Researcher: How does a minibinder cover a nonpolar patch ringed by charges of both signs? That is the problem posed by this site on a Kordiimonadales protein containing a calcium/calmodulin-dependent protein kinase II association domain.

The target sequence, possibly one domain of the protein, is: MSDRKQFDHAVLRCLTNCWIKGRNPDEEQPVSVQKMQALYAEGTDALDVVHEYEGERFVCRNFEEYWTRRQNAIATYGECRASLIGDPTVDAAGDLAVTSFSYKKEFINEPGRSVTQHATVVWKRKDGEWRIVREHVTTE

The starting binder, 75 residues long, is: SNEDDFGLTPEEKEATLKVFRKALKKLRKKIKKADIDPKTRKDALIIADIALRKDSVARLFDAIIVVKLVLGEPL

A model of the two together, with the target as the first chain:
């Protein structure tokens, strides 16, 4: 694997870990909104983020919609802690990459209740930075 | 690398490389001591070490941003 490919894969694995940690409300630091925003492409119609949960499908076209939706989900379903299941797969070619991974969400106020989610995330590199442009999350 | 310079003059590039390398070396020391999982530490060190070997402003910038995110430091 070339240095460029090894570098890009390591970056995308680190960003995936940041994506997971940003979903954890009290994990380490209160910088979660800034960290999450840094992962996403900017612009009113920059994103295609789709989450499927409990028979419902949620579509967000920008980070503001995504963040509003996430806050509403926390209010409706409660706080969760997410942890990766296994290692992400990374496929990168030039300025386009796809990560694929699974994670477990544990409901903080309901011990023993958890769900497993699967994510496919499309990243685009622009101006030296990888940013999410598409994201699809399904729930088992 | 064709993404190296962000439109900088050669003098601006050299000055920026010096500043970014110094910053990334400091962050690399923090990665080694941070309370983070071993897989993330390994990847963060790979990122830093490759970027420090290159004459690429873009790679150093990307490495700095990602390592700061891993460490929870302000961007």
């Amino acid at each position: 694997m070339s240095d460029r490919k090894q570098f890009d894969h390591a970056v995308l694995r680190c960003l995936t870990n940041c994506w997971i940690k940003g979903r954890n409300p009290d994990e380490e630091q209160p910088v979660s909104v800034q960290k999450m925003q840094a992962l996403y492409a900017e612009g009113t119609d920059a994103l295609d983020v789709v989450h499927e949960y409990e028979g419902e499908r949620f579509v967000c076209r920008n980070f503001e919609e995504y963040w509003t939706r996430r806050q509403n989900a926390i209010a409706t379903y409660g706080e969760c802690r997410a942890s990766l299941i296994g290692d992400p797969t990374v496929d990168a070619a030039g300025d386009l990459a796809v990560t694929s991974f699974s994670y477990k969400k544990e409901f903080i106020n309901e011990p023993g209740r958890s769900v497993t989610q699967h994510a496919t995330v499309v990243w685009k590199r622009k101006d030296g930075e990888w940013r999410i442009v598409r994201e699809h999350v399904t729930t088992e | 690398s064709n993404e190296d310079d962000f439109g900088l003059t050669p003098e601006e590039k050299e000055a920026t490389l010096k500043v970014f390398r110094k910053a990334l070396k400091k962050l690399r020391k923090k990665i080694k001591k941070a309370d983070i999982d071993p897989k993330t530490r390994k990847d963060a060190l790979i990122i830093a070490d490759i970027a420090l070997r290159k004459d690429s402003v873009a790679r150093l910038f990307d490495a700095i941003i990602v390592v700061k995110l891993v460490l929870g430091e302000p961007l």

Modeller: The binder lays its second and third helices over target F7, A10, V11 and C14, with target D3, R4, D8, R13 and E129 around the edge. All structures and outcomes here are computed predictions, and none is confirmed by experiment. Each trial mutates the working design, the best binder so far, and is compared with it.

Researcher: The first trial changes D to T at position 43 and I to A at position 50. What happens?

Modeller: Binder D43 touches target A10 and forms a salt bridge with target R13, while I50 rests against target Q6 and F7. The predicted loss is large, with no reliable binding pose. Removing a charge pair and shrinking a nonpolar contact could each contribute.

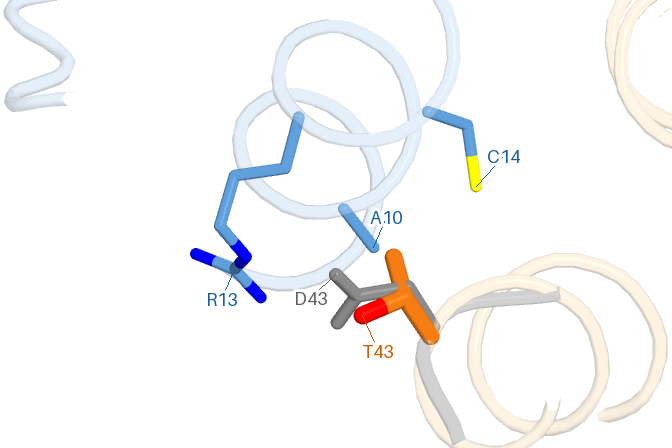
D to T at position 43 is overlaid on the earlier pose, with the old side chain gray, the new one orange, and target A10, R13 and C14 blue. In every panel, a dashed line is a polar contact in that particular model; a bond that most other predictions lack is treated as absent in the text.

Researcher: What about A to I at position 44, I to R at position 50 and G to N at position 72?

Modeller: Binder A44 grazes target C14, I50 covers target Q6 and F7, and G72 brushes target V31 and K35. The variant ranks far lower, and its placement is uncertain. A charge beside target F7 may be costly, though the mutations cannot be separated.

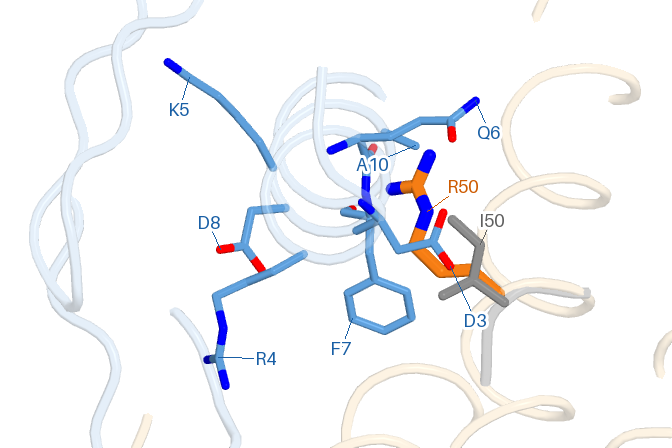
I to R at position 50 is overlaid on the earlier pose near target R4, Q6 and F7.

Researcher: And E to N at position 3 with L to M at position 75?

Modeller: Binder E3 has no lasting target contact, and L75 only skims target Q34 and A38. The predicted effect is negative. Neither new residue holds a contact. Binder T40 gains packing against target N17 and R59 loses it against target R4, which does not clearly explain the result.

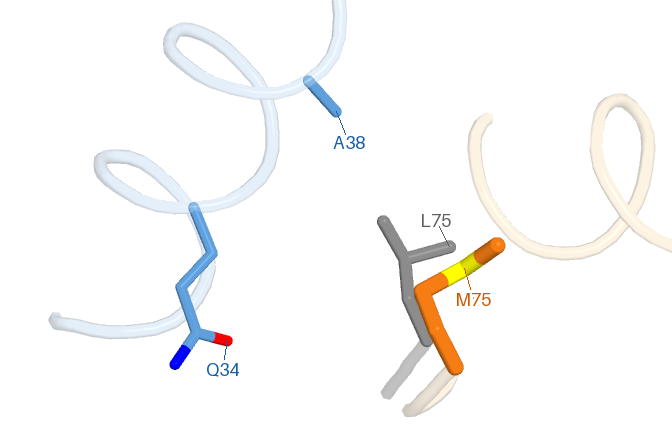
L to M at position 75 is shown with target Q34 and A38.

Researcher: What comes of A to K at position 63 and L to F at position 69?

Modeller: Binder A63 sits against target F7, and L69 against target K35. Predicted affinity is far lower, and no dependable pose emerges. Lysine may be too long and charged for the alanine's space, and the rigid phenylalanine may also fit poorly.

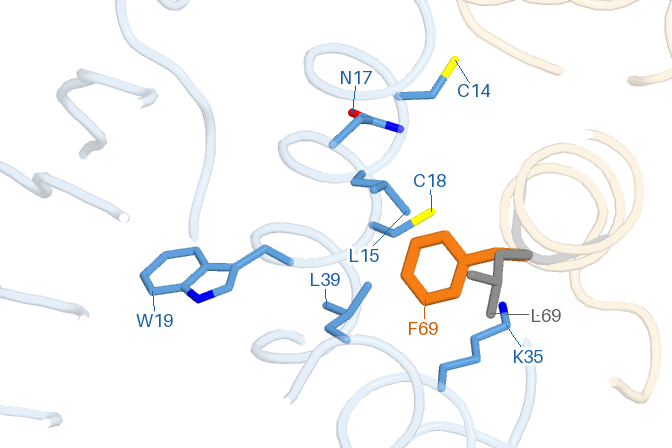
L to F at position 69 is overlaid on the earlier pose near target C18, K35 and L39.

Researcher: Suppose E to V at position 3 accompanies L to M at position 75?

Modeller: Again, binder E3 has no steady partner and L75 lightly touches target Q34 and A38. This pair ranks lower. Neither replacement engages the target, and binder V66 loses contact with target L15. The methionine is common to both losses, but so is removal of the glutamate, so the cause stays open.

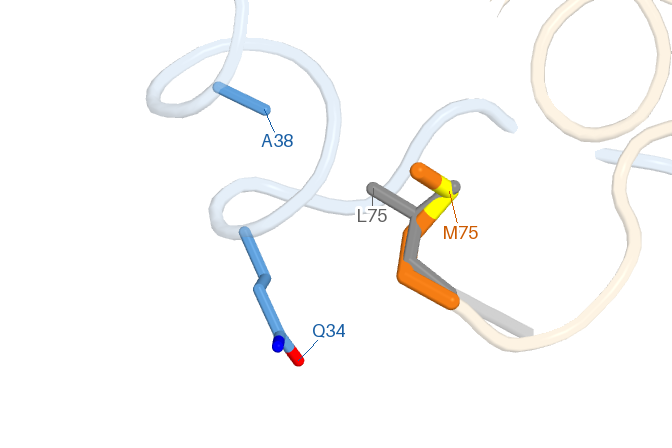
L to M at position 75 appears beside target Q34 and A38.

Researcher: How do E to R at position 3 and K to R at position 39 fare?

Modeller: Binder E3 lacks a stable contact, while K39 forms a salt bridge with target D87. There is a large predicted loss. Binder R39 keeps the bridge and adds a hydrogen bond to the backbone of target G86, and R3 stays unengaged. Elsewhere, contacts with target D8, L15 and D127 disappear, which may outweigh the added bond.

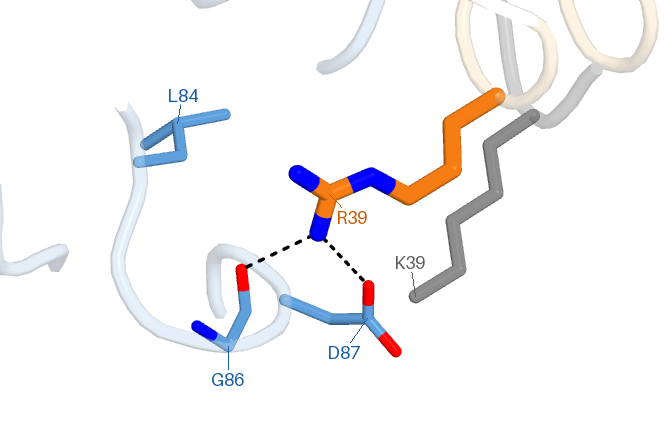
K to R at position 39 is shown with target L84, G86 and D87.

Researcher: What about D to T at position 43 with I to V at position 46?

Modeller: Binder D43 pairs with target R13, I46 touches target Q6, and both meet target A10. The predicted effect is strongly negative, leaving no trustworthy pose. Both trials containing T43 fare badly, which suggests that the aspartate matters, although neither changes it alone.

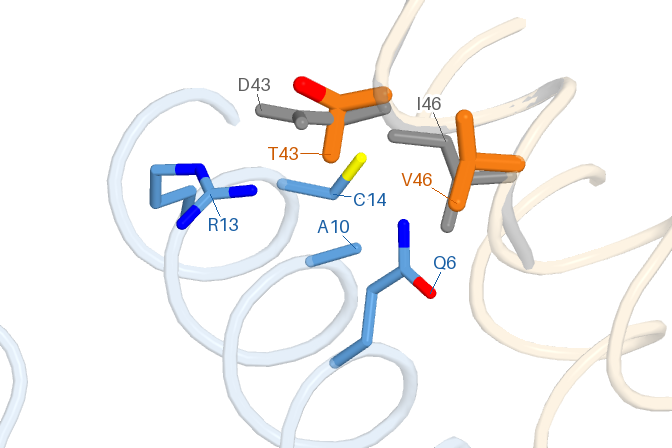
D to T at position 43 and I to V at position 46 are overlaid on the earlier pose near target Q6, A10 and R13.

Researcher: And I to Y at position 50 with L to Q at position 69?

Modeller: Binder I50 lies against target Q6 and F7, and L69 against target K35. The combination is predicted to diminish binding sharply, and the binder has no clear placement. Tyrosine may crowd target F7, while glutamine offers less nonpolar surface than leucine.

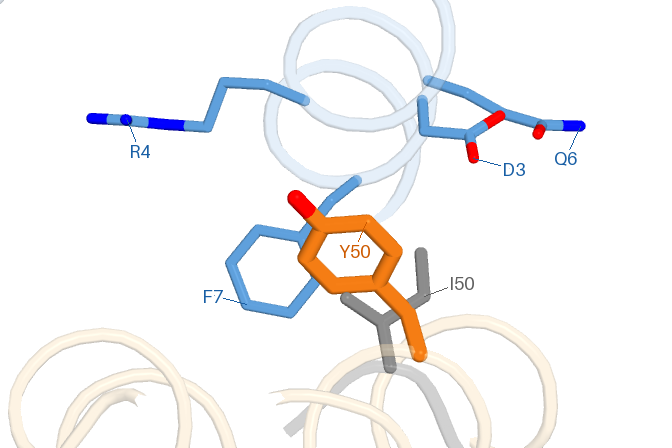
I to Y at position 50 is shown with target D3, R4, Q6 and F7.

Researcher: What follows from I to Y at position 46, I to V at position 50 and R to M at position 59?

Modeller: Binder I46 touches target Q6 and A10, and I50 touches target Q6 and F7. Binder R59 bridges to target D8 and contacts target F7, but also lies against the positive target R4. The result is a predicted gain, and all three mutations enter the working design.

Binder Y46 keeps the old contacts and hydrogen-bonds to target Q6, while V50 touches only target F7. Binder M59 gives up the bridge but still meets target R4 and F7, and binder D4 now pairs with target R4. The new polar contacts and relief of charge repulsion plausibly help, though no mutation is isolated.

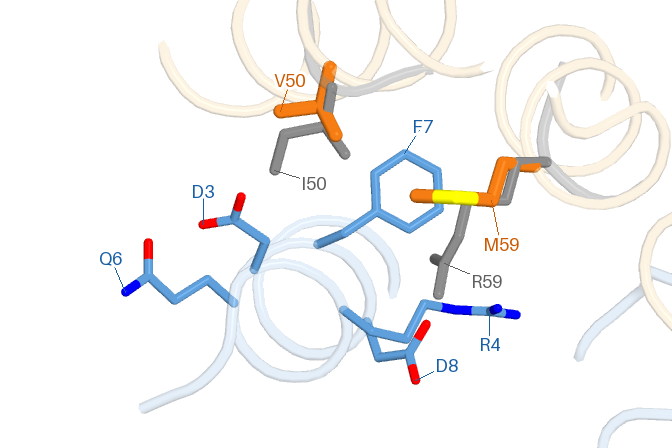
R to M at position 59 and I to V at position 50 are shown with target R4, Q6, F7 and D8.

Researcher: What about I to V at position 47 and D to Y at position 62?

Modeller: Binder I47 covers target F7, A10, V11 and C14. Binder D62 touches target F7 and G128, close to the similarly negative target D8. The variant ranks higher and becomes the working design. Binder V47 gives up only target C14, while Y62 lies against target V11 and E129 and hydrogen-bonds to the backbone of target W130. Trading a repelled charge for a ring that both packs and bonds is a likely reason, though valine may contribute.

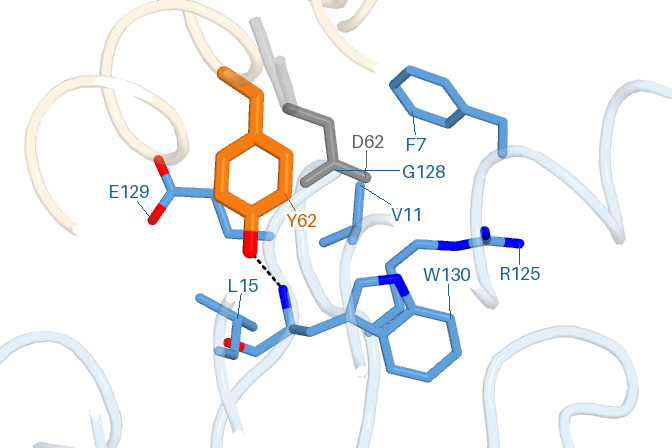
D to Y at position 62 is shown with target F7, V11, E129 and W130.

Researcher: How do D to E at position 43 and F to Q at position 61 compare?

Modeller: Binder D43 meets target A10 and bridges to target R13, while F61 now just grazes target E129. Predicted affinity is lower. Binder E43 touches the same residues without the salt bridge, and Q61 holds no contact. Glutamate keeps the charge, but its extra carbon may misplace it.

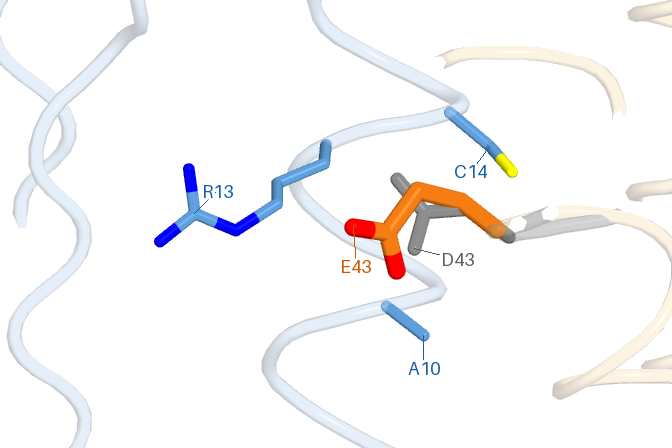
D to E at position 43 is shown with target A10, R13 and C14.

Researcher: And V to F at position 50 with V to Y at position 66?

Modeller: Binder V50 contacts target F7, and V66 contacts target C14. The pair ranks far lower, without a credible pose. Two aromatic rings probably overfill spaces where the helices approach the target closely.

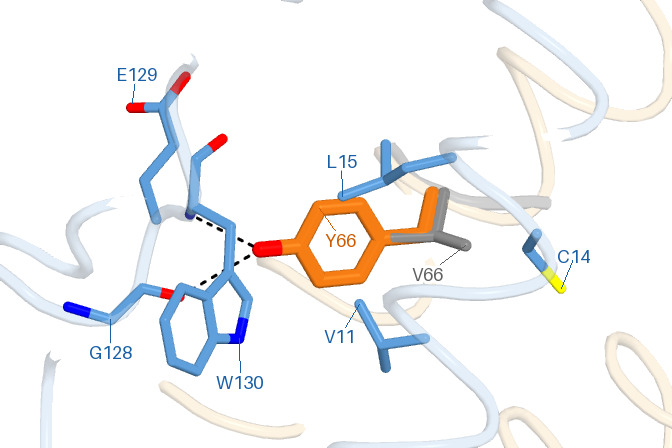
V to Y at position 66 is shown with target V11, C14, L15 and W130.

Researcher: What happens with K to L at position 39, L to K at position 69 and V to A at position 70?

Modeller: Binder K39 pairs with target D87, L69 meets target K35, and V70 meets target C14. The predicted loss is large, and the pose is unresolved. Possible causes are the removed salt bridge, a positive charge beside target K35 and thinner cover over target C14.

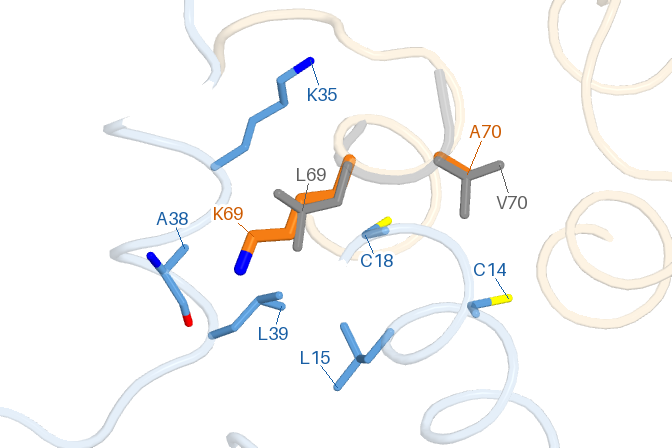
L to K at position 69 and V to A at position 70 are overlaid on the earlier pose near target C14, K35 and A38.

Researcher: Consider I to L at position 36, V to T at position 47 and L to Q at position 69.

Modeller: Binder I36 brushes target K21, V47 covers target F7, A10 and V11, and L69 touches target K35. Predicted affinity is much lower, with no convincing placement. Threonine resembles valine in size, so burying its hydroxyl on the nonpolar patch may be a cost, alongside the polar glutamine.

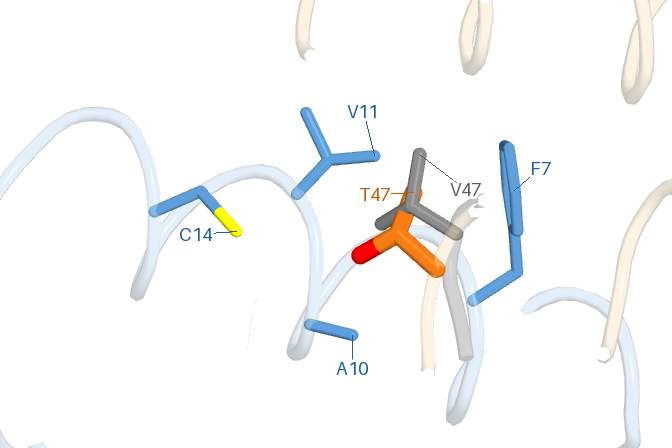
V to T at position 47 is shown with target F7, A10, V11 and C14.

Researcher: What about E to K at position 3, V to I at position 47 and Y to L at position 62?

Modeller: Binder E3 skims target G128, and V47 sits on target F7, A10 and V11. Binder Y62 touches target V11 and E129 and bonds to target W130. The variant ranks about the same, so the working design stays. Binder K3 is unengaged, I47 regains target C14, and L62 lies against target V11 and W130. This hints that nonpolar packing can substitute for the tyrosine's hydrogen bond.

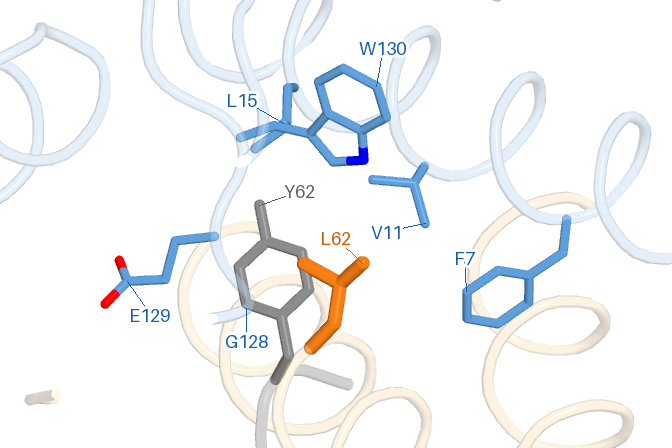
Y to L at position 62 is shown with target V11, E129 and W130.

Researcher: And I to R at position 36 with L to Y at position 69?

Modeller: Binder I36 has only glancing contact with target K21, while L69 rests on target K35. These mutations are predicted to diminish binding greatly, and no reliable pose remains. Arginine may repel target K21, or tyrosine may not fit the leucine's space.

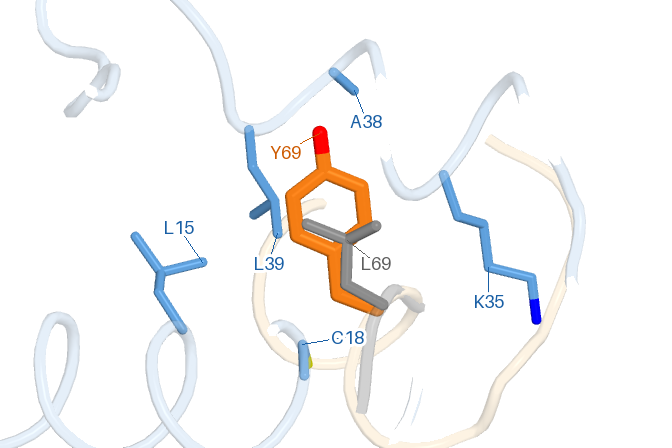
L to Y at position 69 is shown with target K35, A38 and L39.

Researcher: What comes of V to I at position 50 and F to R at position 61?

Modeller: Binder V50 touches target F7, and F61 scarcely reaches target E129. The predicted effect is positive, and both mutations join the working design. Binder I50 again covers target Q6 as well as F7, and R61 forms a salt bridge with target E129. Binder R53 and K54 also pair with target D3. Fuller packing and matched edge charges may both help.

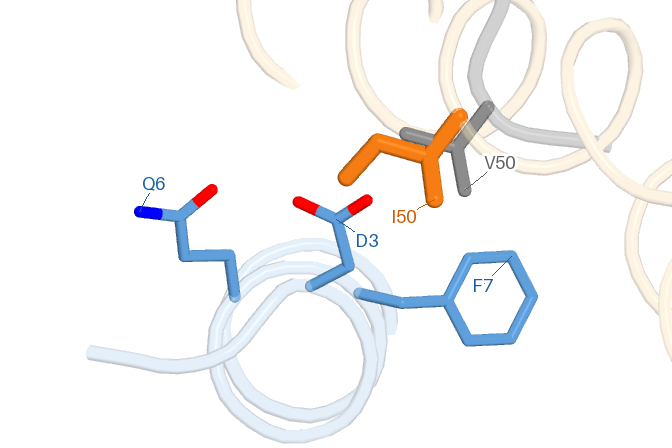
V to I at position 50 is shown with target D3, Q6 and F7.

Researcher: How about I to V at position 50, I to V at position 65 and L to R at position 69?

Modeller: Binder I50 meets target Q6 and F7, I65 grazes target E129, and L69 touches target K35 and A38. The variant ranks lower. Binder V50 loses target Q6, and V65 holds no contact. Binder R69 touches target A38 and hydrogen-bonds to its backbone, but sits near target R131. Repulsion and reduced packing may outweigh that bond.

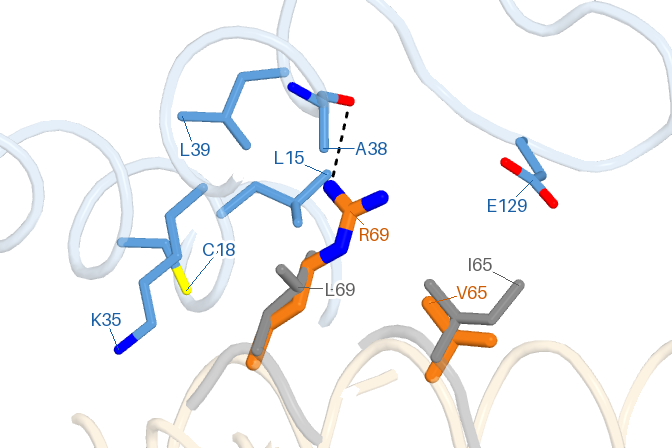
L to R at position 69 and I to V at position 65 are shown with target K35, A38 and E129.

Researcher: Which design is best overall?

Modeller: It carries Y46, V47, M59, R61 and Y62, with position 50 back at isoleucine. It ranks far higher than the start, and its interface is predicted with confidence.

Its sequence is: SNEDDFGLTPEEKEATLKVFRKALKKLRKKIKKADIDPKTRKDALYVADIALRKDSVAMLRYAIIVVKLVLGEPL

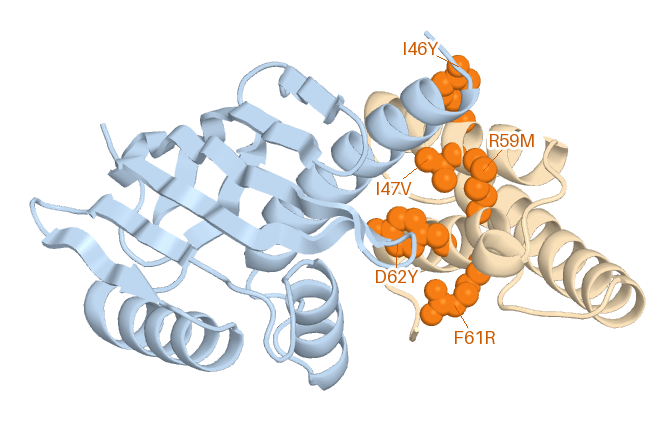
The final complex shows the target in pale blue, the binder in pale orange, and side chains that differ from the start as orange spheres.

Researcher: So what does this target want from a binder?

Modeller: The predictions favor compact nonpolar side chains over target F7, A10, V11 and C14: valine or isoleucine at binder positions 47 and 50, alanine at 63, and valine at 66 and 70. Beside that core, they favor larger uncharged residues: tyrosine at 46, methionine at 59, and tyrosine or perhaps leucine at 62.

At the rim they favor complementary partners, with binder K39 at target D87, D43 at target R13, R61 at target E129, R53 and K54 at target D3, and T40 hydrogen-bonded to target N17.

They disfavor rings at binder positions 50 and 66, polar groups in the core, and like charges facing each other. Every variant replacing binder D43 or L69 ranks lower. Because mutations always come in groups, each preference at a single position remains an inference.